The surface this binder covers is a patch of strands and neighbouring loops on a DUF736 domain-containing protein from Bradyrhizobium sp. An 83-residue minibinder lays its first and third helices against it. All structures and binding outcomes here are computed, not measured.

Target: MGPWTGRDRDSDQTFTRAEDGSFTGTIKTLSLNVKARLLPAEPSQSEKAPNLRVMAGTIEIGAAWQRTSKENTIYHSVKLDDPSFPAPIYANLVAVDDAYALVWSR

Starting binder: GPSDEEIIKDAIFEFQKKFAQKLVKLIKKAGESGKISKATIAKAVQKAFNDGEPLIKDNPKAYKSYKKMADRYAIDYGEIYSQ

Modelled complex:
Amino acid sequence: MGPWTGRDRDSDQTFTRAEDGSFTGTIKTLSLNVKARLLPAEPSQSEKAPNLRVMAGTIEIGAAWQRTSKENTIYHSVKLDDPSFPAPIYANLVAVDDAYALVWSR
Amino acid sequence: GPSDEEIIKDAIFEFQKKFAQKLVKLIKKAGESGKISKATIAKAVQKAFNDGEPLIKDNPKAYKSYKKMADRYAIDYGEIYSQ
Repeated sequence: MGPWTGRDRDSDQTFTRAEDGSFTGTIKTLSLNVKARLLPAEPSQSEKAPNLRVMAGTIEIGAAWQRTSKENTIYHSVKLDDPSFPAPIYANLVAVDDAYALVWSR
Repeated sequence: GPSDEEIIKDAIFEFQKKFAQKLVKLIKKAGESGKISKATIAKAVQKAFNDGEPLIKDNPKAYKSYKKMADRYAIDYGEIYSQ
């Protein structure tokens, strides 16, 4: 467990943003309870290209796009899509106080 | 004025933001267990629902969609976090 073994709830229960623009946290659904990282994607001129790639370990399970809300709040629209899912999962990653939460409805 | 679709979208985003704020606090309070009762989740959903309701309560179609979404949140998040 090294230096971070102190059961930091932020890293295990919600997402924490690093200075490199990556996010680390846990994706929880009824069928999933997996640690994930949202890593900056390669720069692209296409507006359709994602800003982040969603990784579970070494496996890419989705992508995220940075958006701005009507009230000028920056958030990420997230799509999770893996062969084990019966359909893609859509969510928003929103800033809340000192953390980020991934919220969705099916 | 804004379309029904835009009204619904705005209300849902406000709900999601407010629910996320409450959920993050509940997760921190739950600590290592990570368990949050279904009743506690339902309360958080109801409070977030109330915050978004003024945006759509004068639009019956938008209200119906908004309420259906909030009901799904209570069920889904209640099951996920009460494990």

Each round changes the template, the best binder so far, and is compared with it.

We begin with F to L at position 19 and Y to F at position 77. F19, in helix 1, grazes target V103; Y77, in helix 3, rests on target W104 and hydrogen-bonds to its backbone. Do these changes favour binding?

Result: They disfavour predicted binding, and no reliable pose emerges. Losing the tyrosine hydroxyl may matter, but so may shrinking F19.

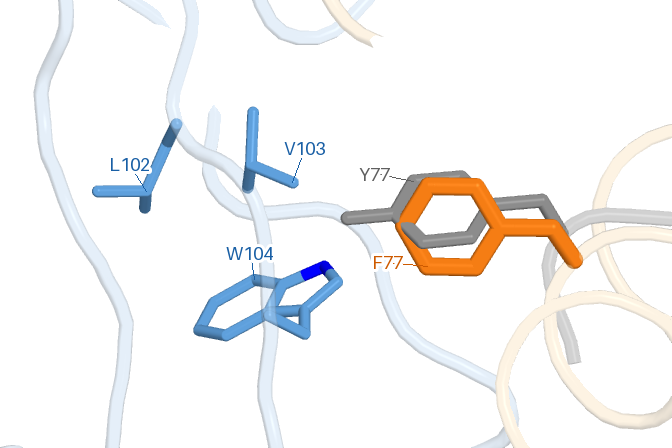
Y to F at position 77 near target V103 and W104, with the old side chain gray, the new one orange and target residues blue. Throughout, dashed lines are the polar contacts of just the one model drawn; the text follows the consensus of the predictions, so the two can differ.

Binder Y73, in helix 3, also touches target W104 and bonds to its backbone. Does Y to F at position 73 make a poorer binder?

Result: No, a better one is predicted, and it becomes the template. F73 lies against target V103, W104 and S105, suggesting that a nonpolar ring serves better here than the hydrogen bond.

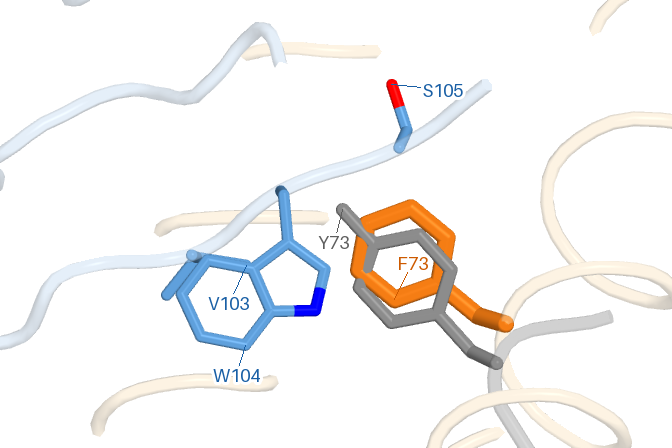
Y to F at position 73, with target V103, W104 and S105.

Take E to Q at position 14, R to A at position 72 and Y to Q at position 77. Binder E14 brushes target E71, R72 leans on target R106, and Y77 holds target W104. Will binding be worse?

Result: Yes, worse in the model, with no dependable pose. Losing Y77 is again a suspect, though not an isolated one.

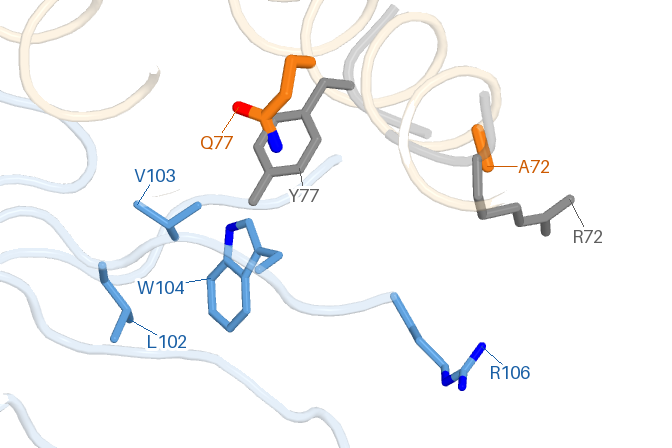
Y to Q at position 77 and R to A at position 72, with target W104 and R106.

Binder K17, in helix 1, just reaches target T73 and V94. If we can afford only improvements, does K to Y at position 17 qualify?

Result: It doesn't; predicted binding falls. The ring settles on target V94, so the contacts leave the decline unexplained.

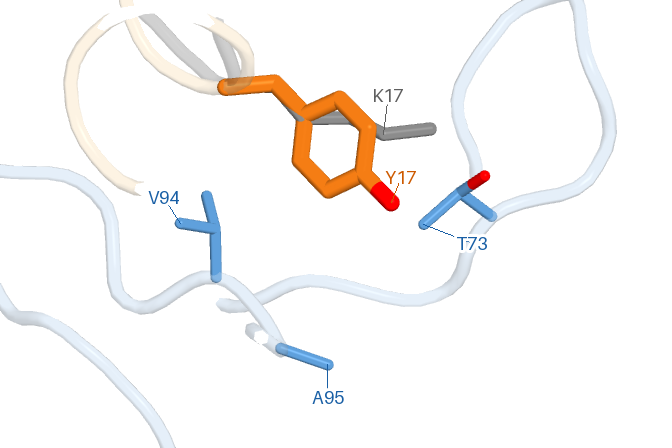
K to Y at position 17, with target T73, V94 and A95.

Binder E32 sits in a loop, without lasting target contact. Does E to P at position 32 help or hinder?

Result: It helps predicted binding and is kept. P32 makes no steady contact either, but binder D76 now meets target W104, and Y81 meets target D12. Proline restricts the backbone and may steady the loop.

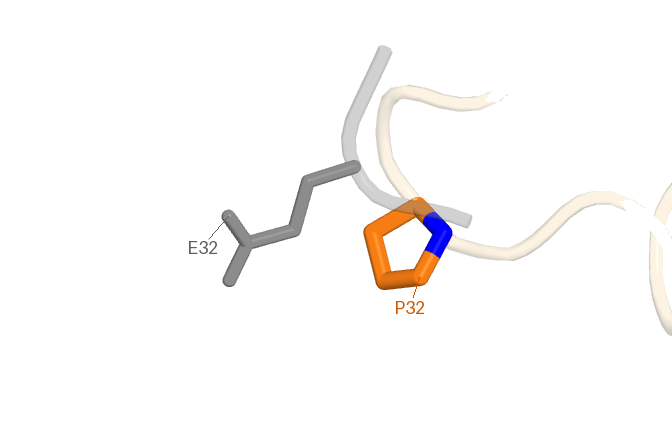
E to P at position 32, with no target residue close enough to draw.

Binder I27, in helix 1, lies against target D12. Is the variant with I to A at position 27 a poorer binder?

Result: Yes, poorer by prediction. Alanine loses the contact, the pose shifts, and the contacts just gained by binder D76 and Y81 vanish. Isoleucine's bulk probably helps seat the binder.

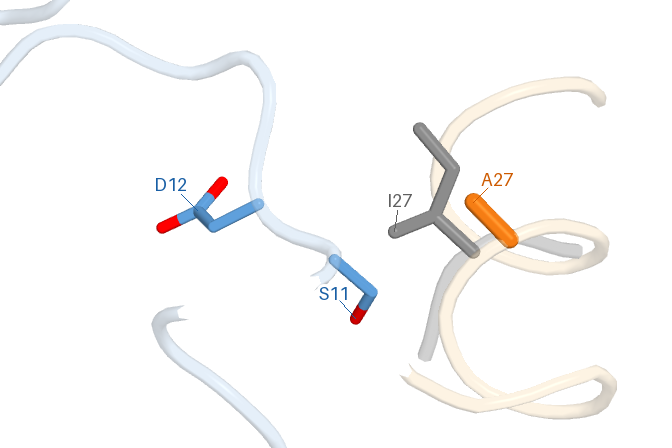
I to A at position 27, with target S11 and D12.

Consider Y to L at position 77 and E to Y at position 79, both in helix 3. Y77 bonds to target W104, while E79 skims target L30. Will this pair bind worse?

Result: Yes, far worse in the model, which finds no convincing pose. Leucine cannot supply the backbone hydrogen bond, although the bulky Y79 could share the blame.

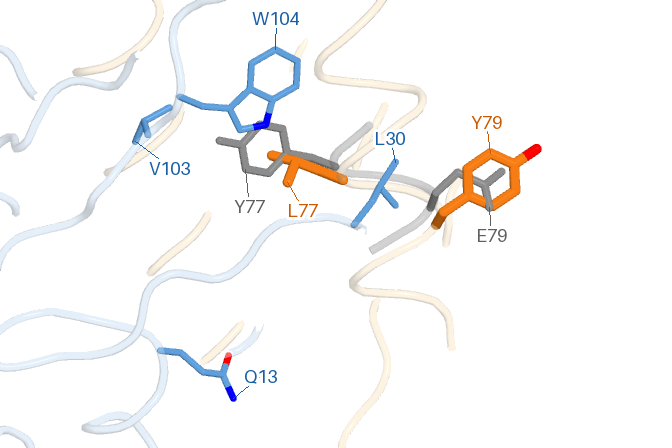
Y to L at position 77 and E to Y at position 79, with target L30 and W104.

Binder R72 crowds the like-charged target R106, and Y81 covers target D12 and Q13. Do R to D at position 72 and Y to R at position 81 earn a place on our budget?

Result: They don't; predicted binding drops sharply. D72 still touches target R106. R81 forms a salt bridge with target D12 but approaches the positive target K28, and binder D76 and I80 lose target W104. Repulsion and lost packing may outweigh the bridge.

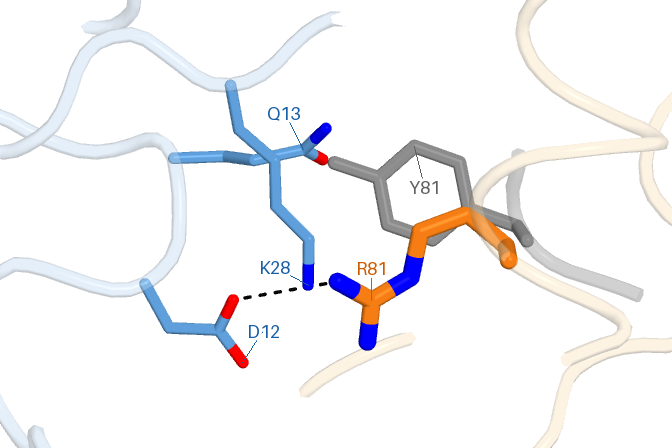
Y to R at position 81, with target D12, Q13 and K28.

Now try R to N at position 72, beside target R106, with I to E at position 75, a helix 3 residue without steady target contact. Which way does binding move?

Result: Predicted binding improves, giving a new template. N72 rests on target R106, E75 forms a salt bridge to it, and binder D76 packs against it too. Together, the changes plausibly give this arginine more welcoming, acidic surroundings.

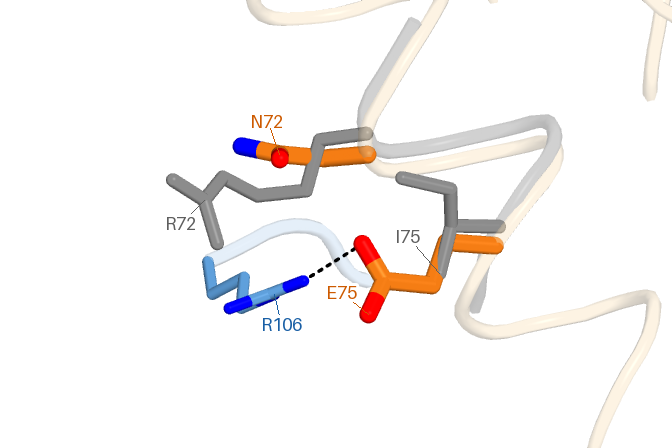
R to N at position 72 and I to E at position 75, with target R106.

Binder F13 sits among target S69, T73, Y75 and V94; Q16 hydrogen-bonds to target N92; D76 touches target W104 and pairs with R106. Do F to W at position 13, Q to H at position 16 and D to E at position 76 make a poorer binder?

Result: Yes, a poorer one is expected. H16 keeps the bond, and W13 trades target T73 for N92. E76 moves to target L30, and binder N72 and E75 also release target R106, a loss that may explain the decline.

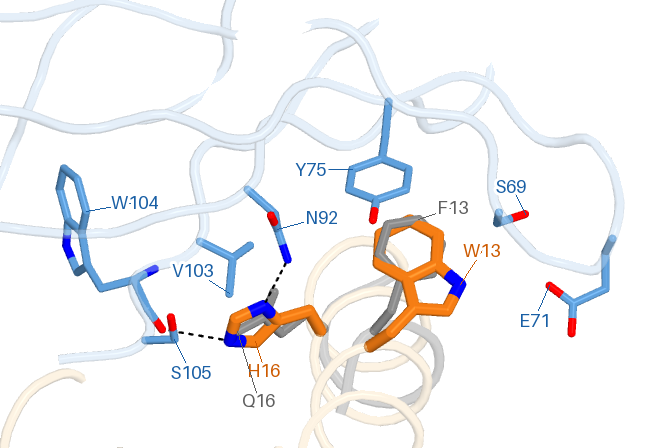
F to W at position 13 and Q to H at position 16, with target S69, Y75, N92 and V103.

Binder V24, in helix 1, meets target V96, and P32 grazes target R9. With V to I at position 24 and P to A at position 32, will binding suffer?

Result: Yes, the prediction is worse. I24 still meets target V96, but binder K17 loses a hydrogen bond to target T73, and Y81 leaves target Q13. A looser loop would fit proline's earlier benefit, though isoleucine may contribute.

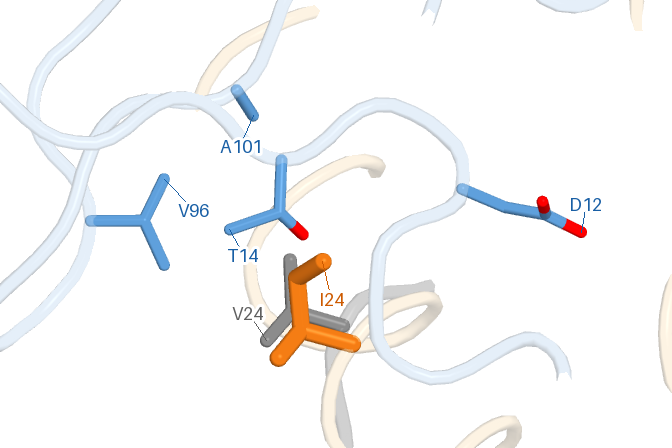
V to I at position 24, with target T14, V96 and A101.

Binder S33, in the same loop, has no regular target partner. Is S to T at position 33 worth paying for?

Result: No; predicted binding is about flat, so the template stays. T33 brushes target R9, while binder I27 slips off target D12.

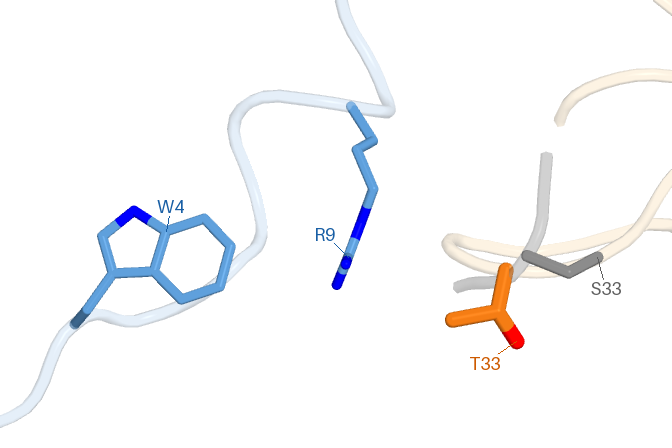
S to T at position 33, with target W4 and R9.

Next come F to Y at position 13, E to M at position 14 and D to S at position 76. Binder F13 nestles by target Y75 and V94, E14 skims target E71, and D76 pairs with target R106. Favourable or unfavourable?

Result: Strongly unfavourable for predicted binding, with no trustworthy pose. A hydroxyl may fit poorly at 13, and serine cannot form a salt bridge, but neither effect is isolated.

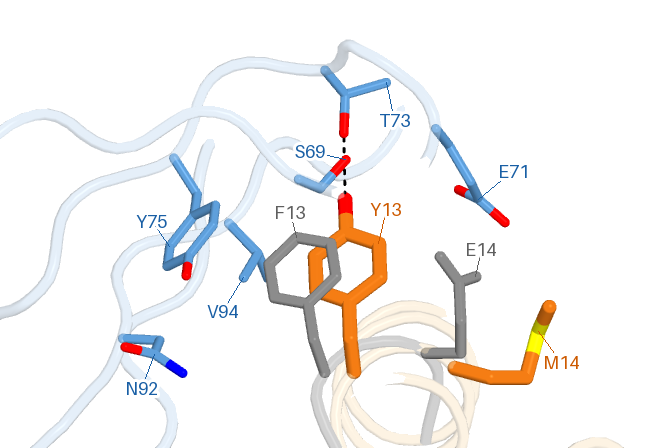
F to Y at position 13 and E to M at position 14, with target S69, E71, Y75 and V94.

Binder E14 lightly touches target E71, and N72 rests on target R106. Do E to H at position 14 and N to G at position 72 give a poorer binder?

Result: Yes, a far poorer one is predicted. H14 still only grazes target E71, while G72 loses target R106. Glycine may also weaken helix 3.

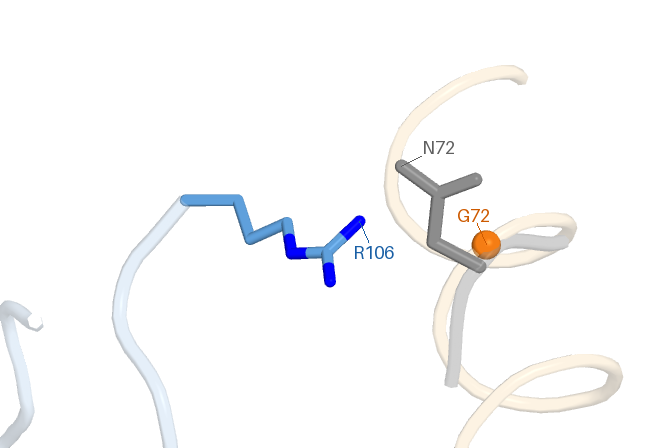
N to G at position 72, with target R106.

Binder P54, in helix 2, makes no steady target contact. Will P to D at position 54 bind worse?

Result: No, about equally in the model, and the template stands. D54 finds no partner either.

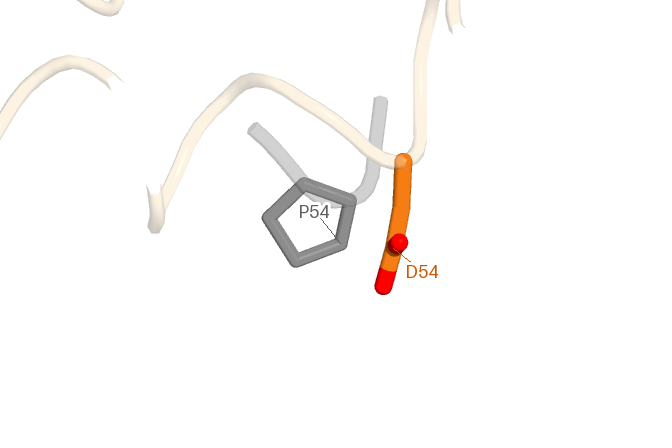
P to D at position 54, with no target residue close enough to draw.

Binder D10 touches target K70, K17 hydrogen-bonds to target T73, and A39, in helix 2, has no steady contact. Do D to H at position 10, K to Y at position 17 and A to S at position 39 merit the expense?

Result: They do; predicted binding rises, and all three are kept. H10 retains target K70 and hydrogen-bonds to E71, Y17 covers target T73 and V94, and S39 stays uninvolved. Y17 alone fared worse on an earlier template, so its companions or the intervening changes probably matter.

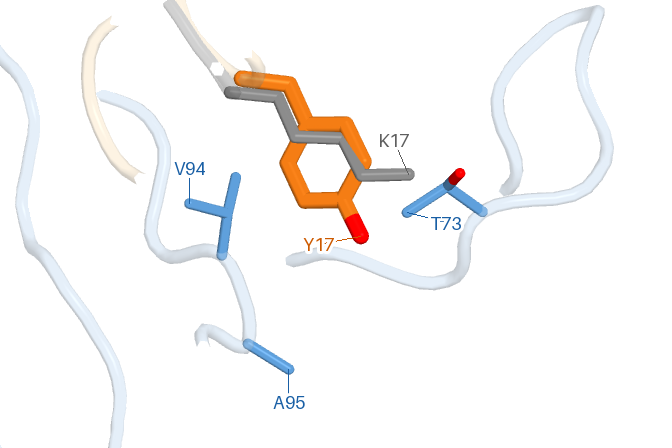
K to Y at position 17, with target T73, V94 and A95.

In helix 3, K68 has no steady target contact, while I80 touches target K28, T29, L30 and W104. Do K to E at position 68 and I to L at position 80 favour binding?

Result: They favour predicted binding and join the template. Yet E68 gains no partner, L80 keeps only target K28, and binder hydrogen bonds to target S105 and R106 disappear. The contacts do not explain this gain.

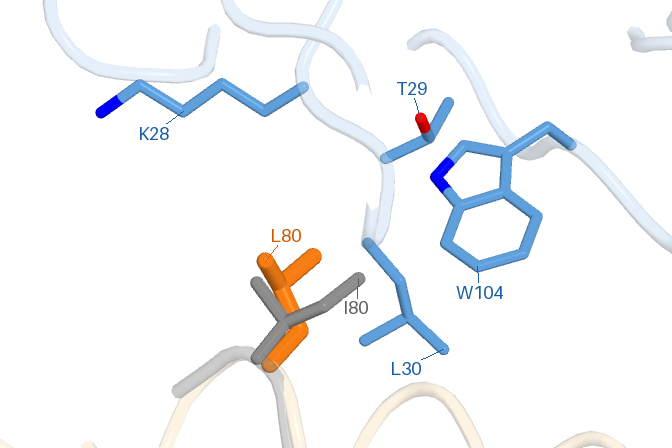
I to L at position 80, with target K28, T29, L30 and W104.

Binder F13 now touches target S69, T73, Y75, N92 and V94. Does F to G at position 13 make a poorer binder?

Result: Yes, far poorer by prediction. Glycine holds none of these contacts, and binder E14 loses its packing on target E71. The ring likely anchors helix 1, which glycine may also loosen.

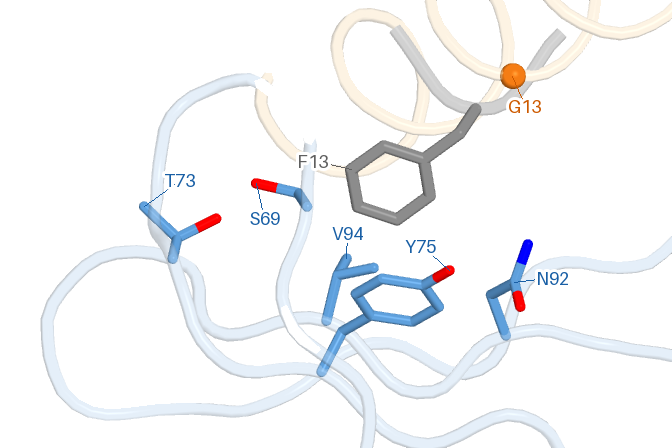
F to G at position 13, with target S69, T73, Y75, N92 and V94.

The best design is therefore the template completed by E68 and L80. It has a confidently modelled interface and is predicted to bind far better than the start.

Final binder: GPSDEEIIKHAIFEFQYKFAQKLVKLIKKAGPSGKISKSTIAKAVQKAFNDGEPLIKDNPKAYKSYKEMADNFAEDYGELYSQ

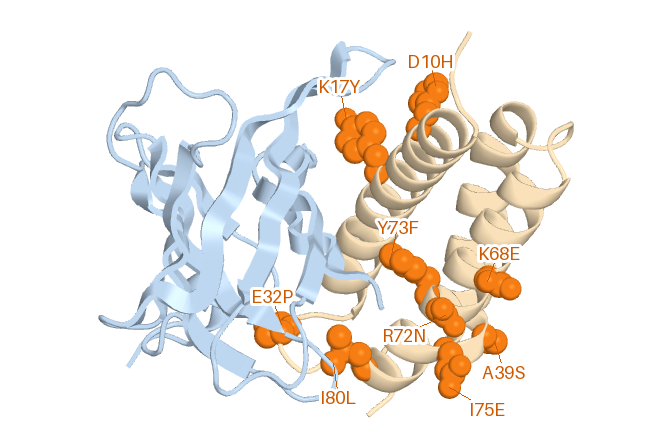
The final complex, target pale blue and binder pale orange, with side chains that differ from the start as orange spheres.

So what does this target want? The predictions favour phenylalanine at binder position 13, beside target Y75 and V94, and at 73, against target V103 and S105. They favour keeping binder Y77 bonded to the backbone of target W104, although it was never changed alone. Around target R106, they prefer neutral N72 with acidic E75 and D76.

Along helix 1, the favoured design offers polar H10 and Q16 to target E71 and N92, and nonpolar V24 to target V96. Proline suits binder loop position 32, while Y17, E68 and L80 are supported only in combination. The predictions argue against stripping the side chains at binder positions 13 and 27 and, less directly, against replacing Y77, placing glycine at 72, or bringing positive charge near target K28 or R106.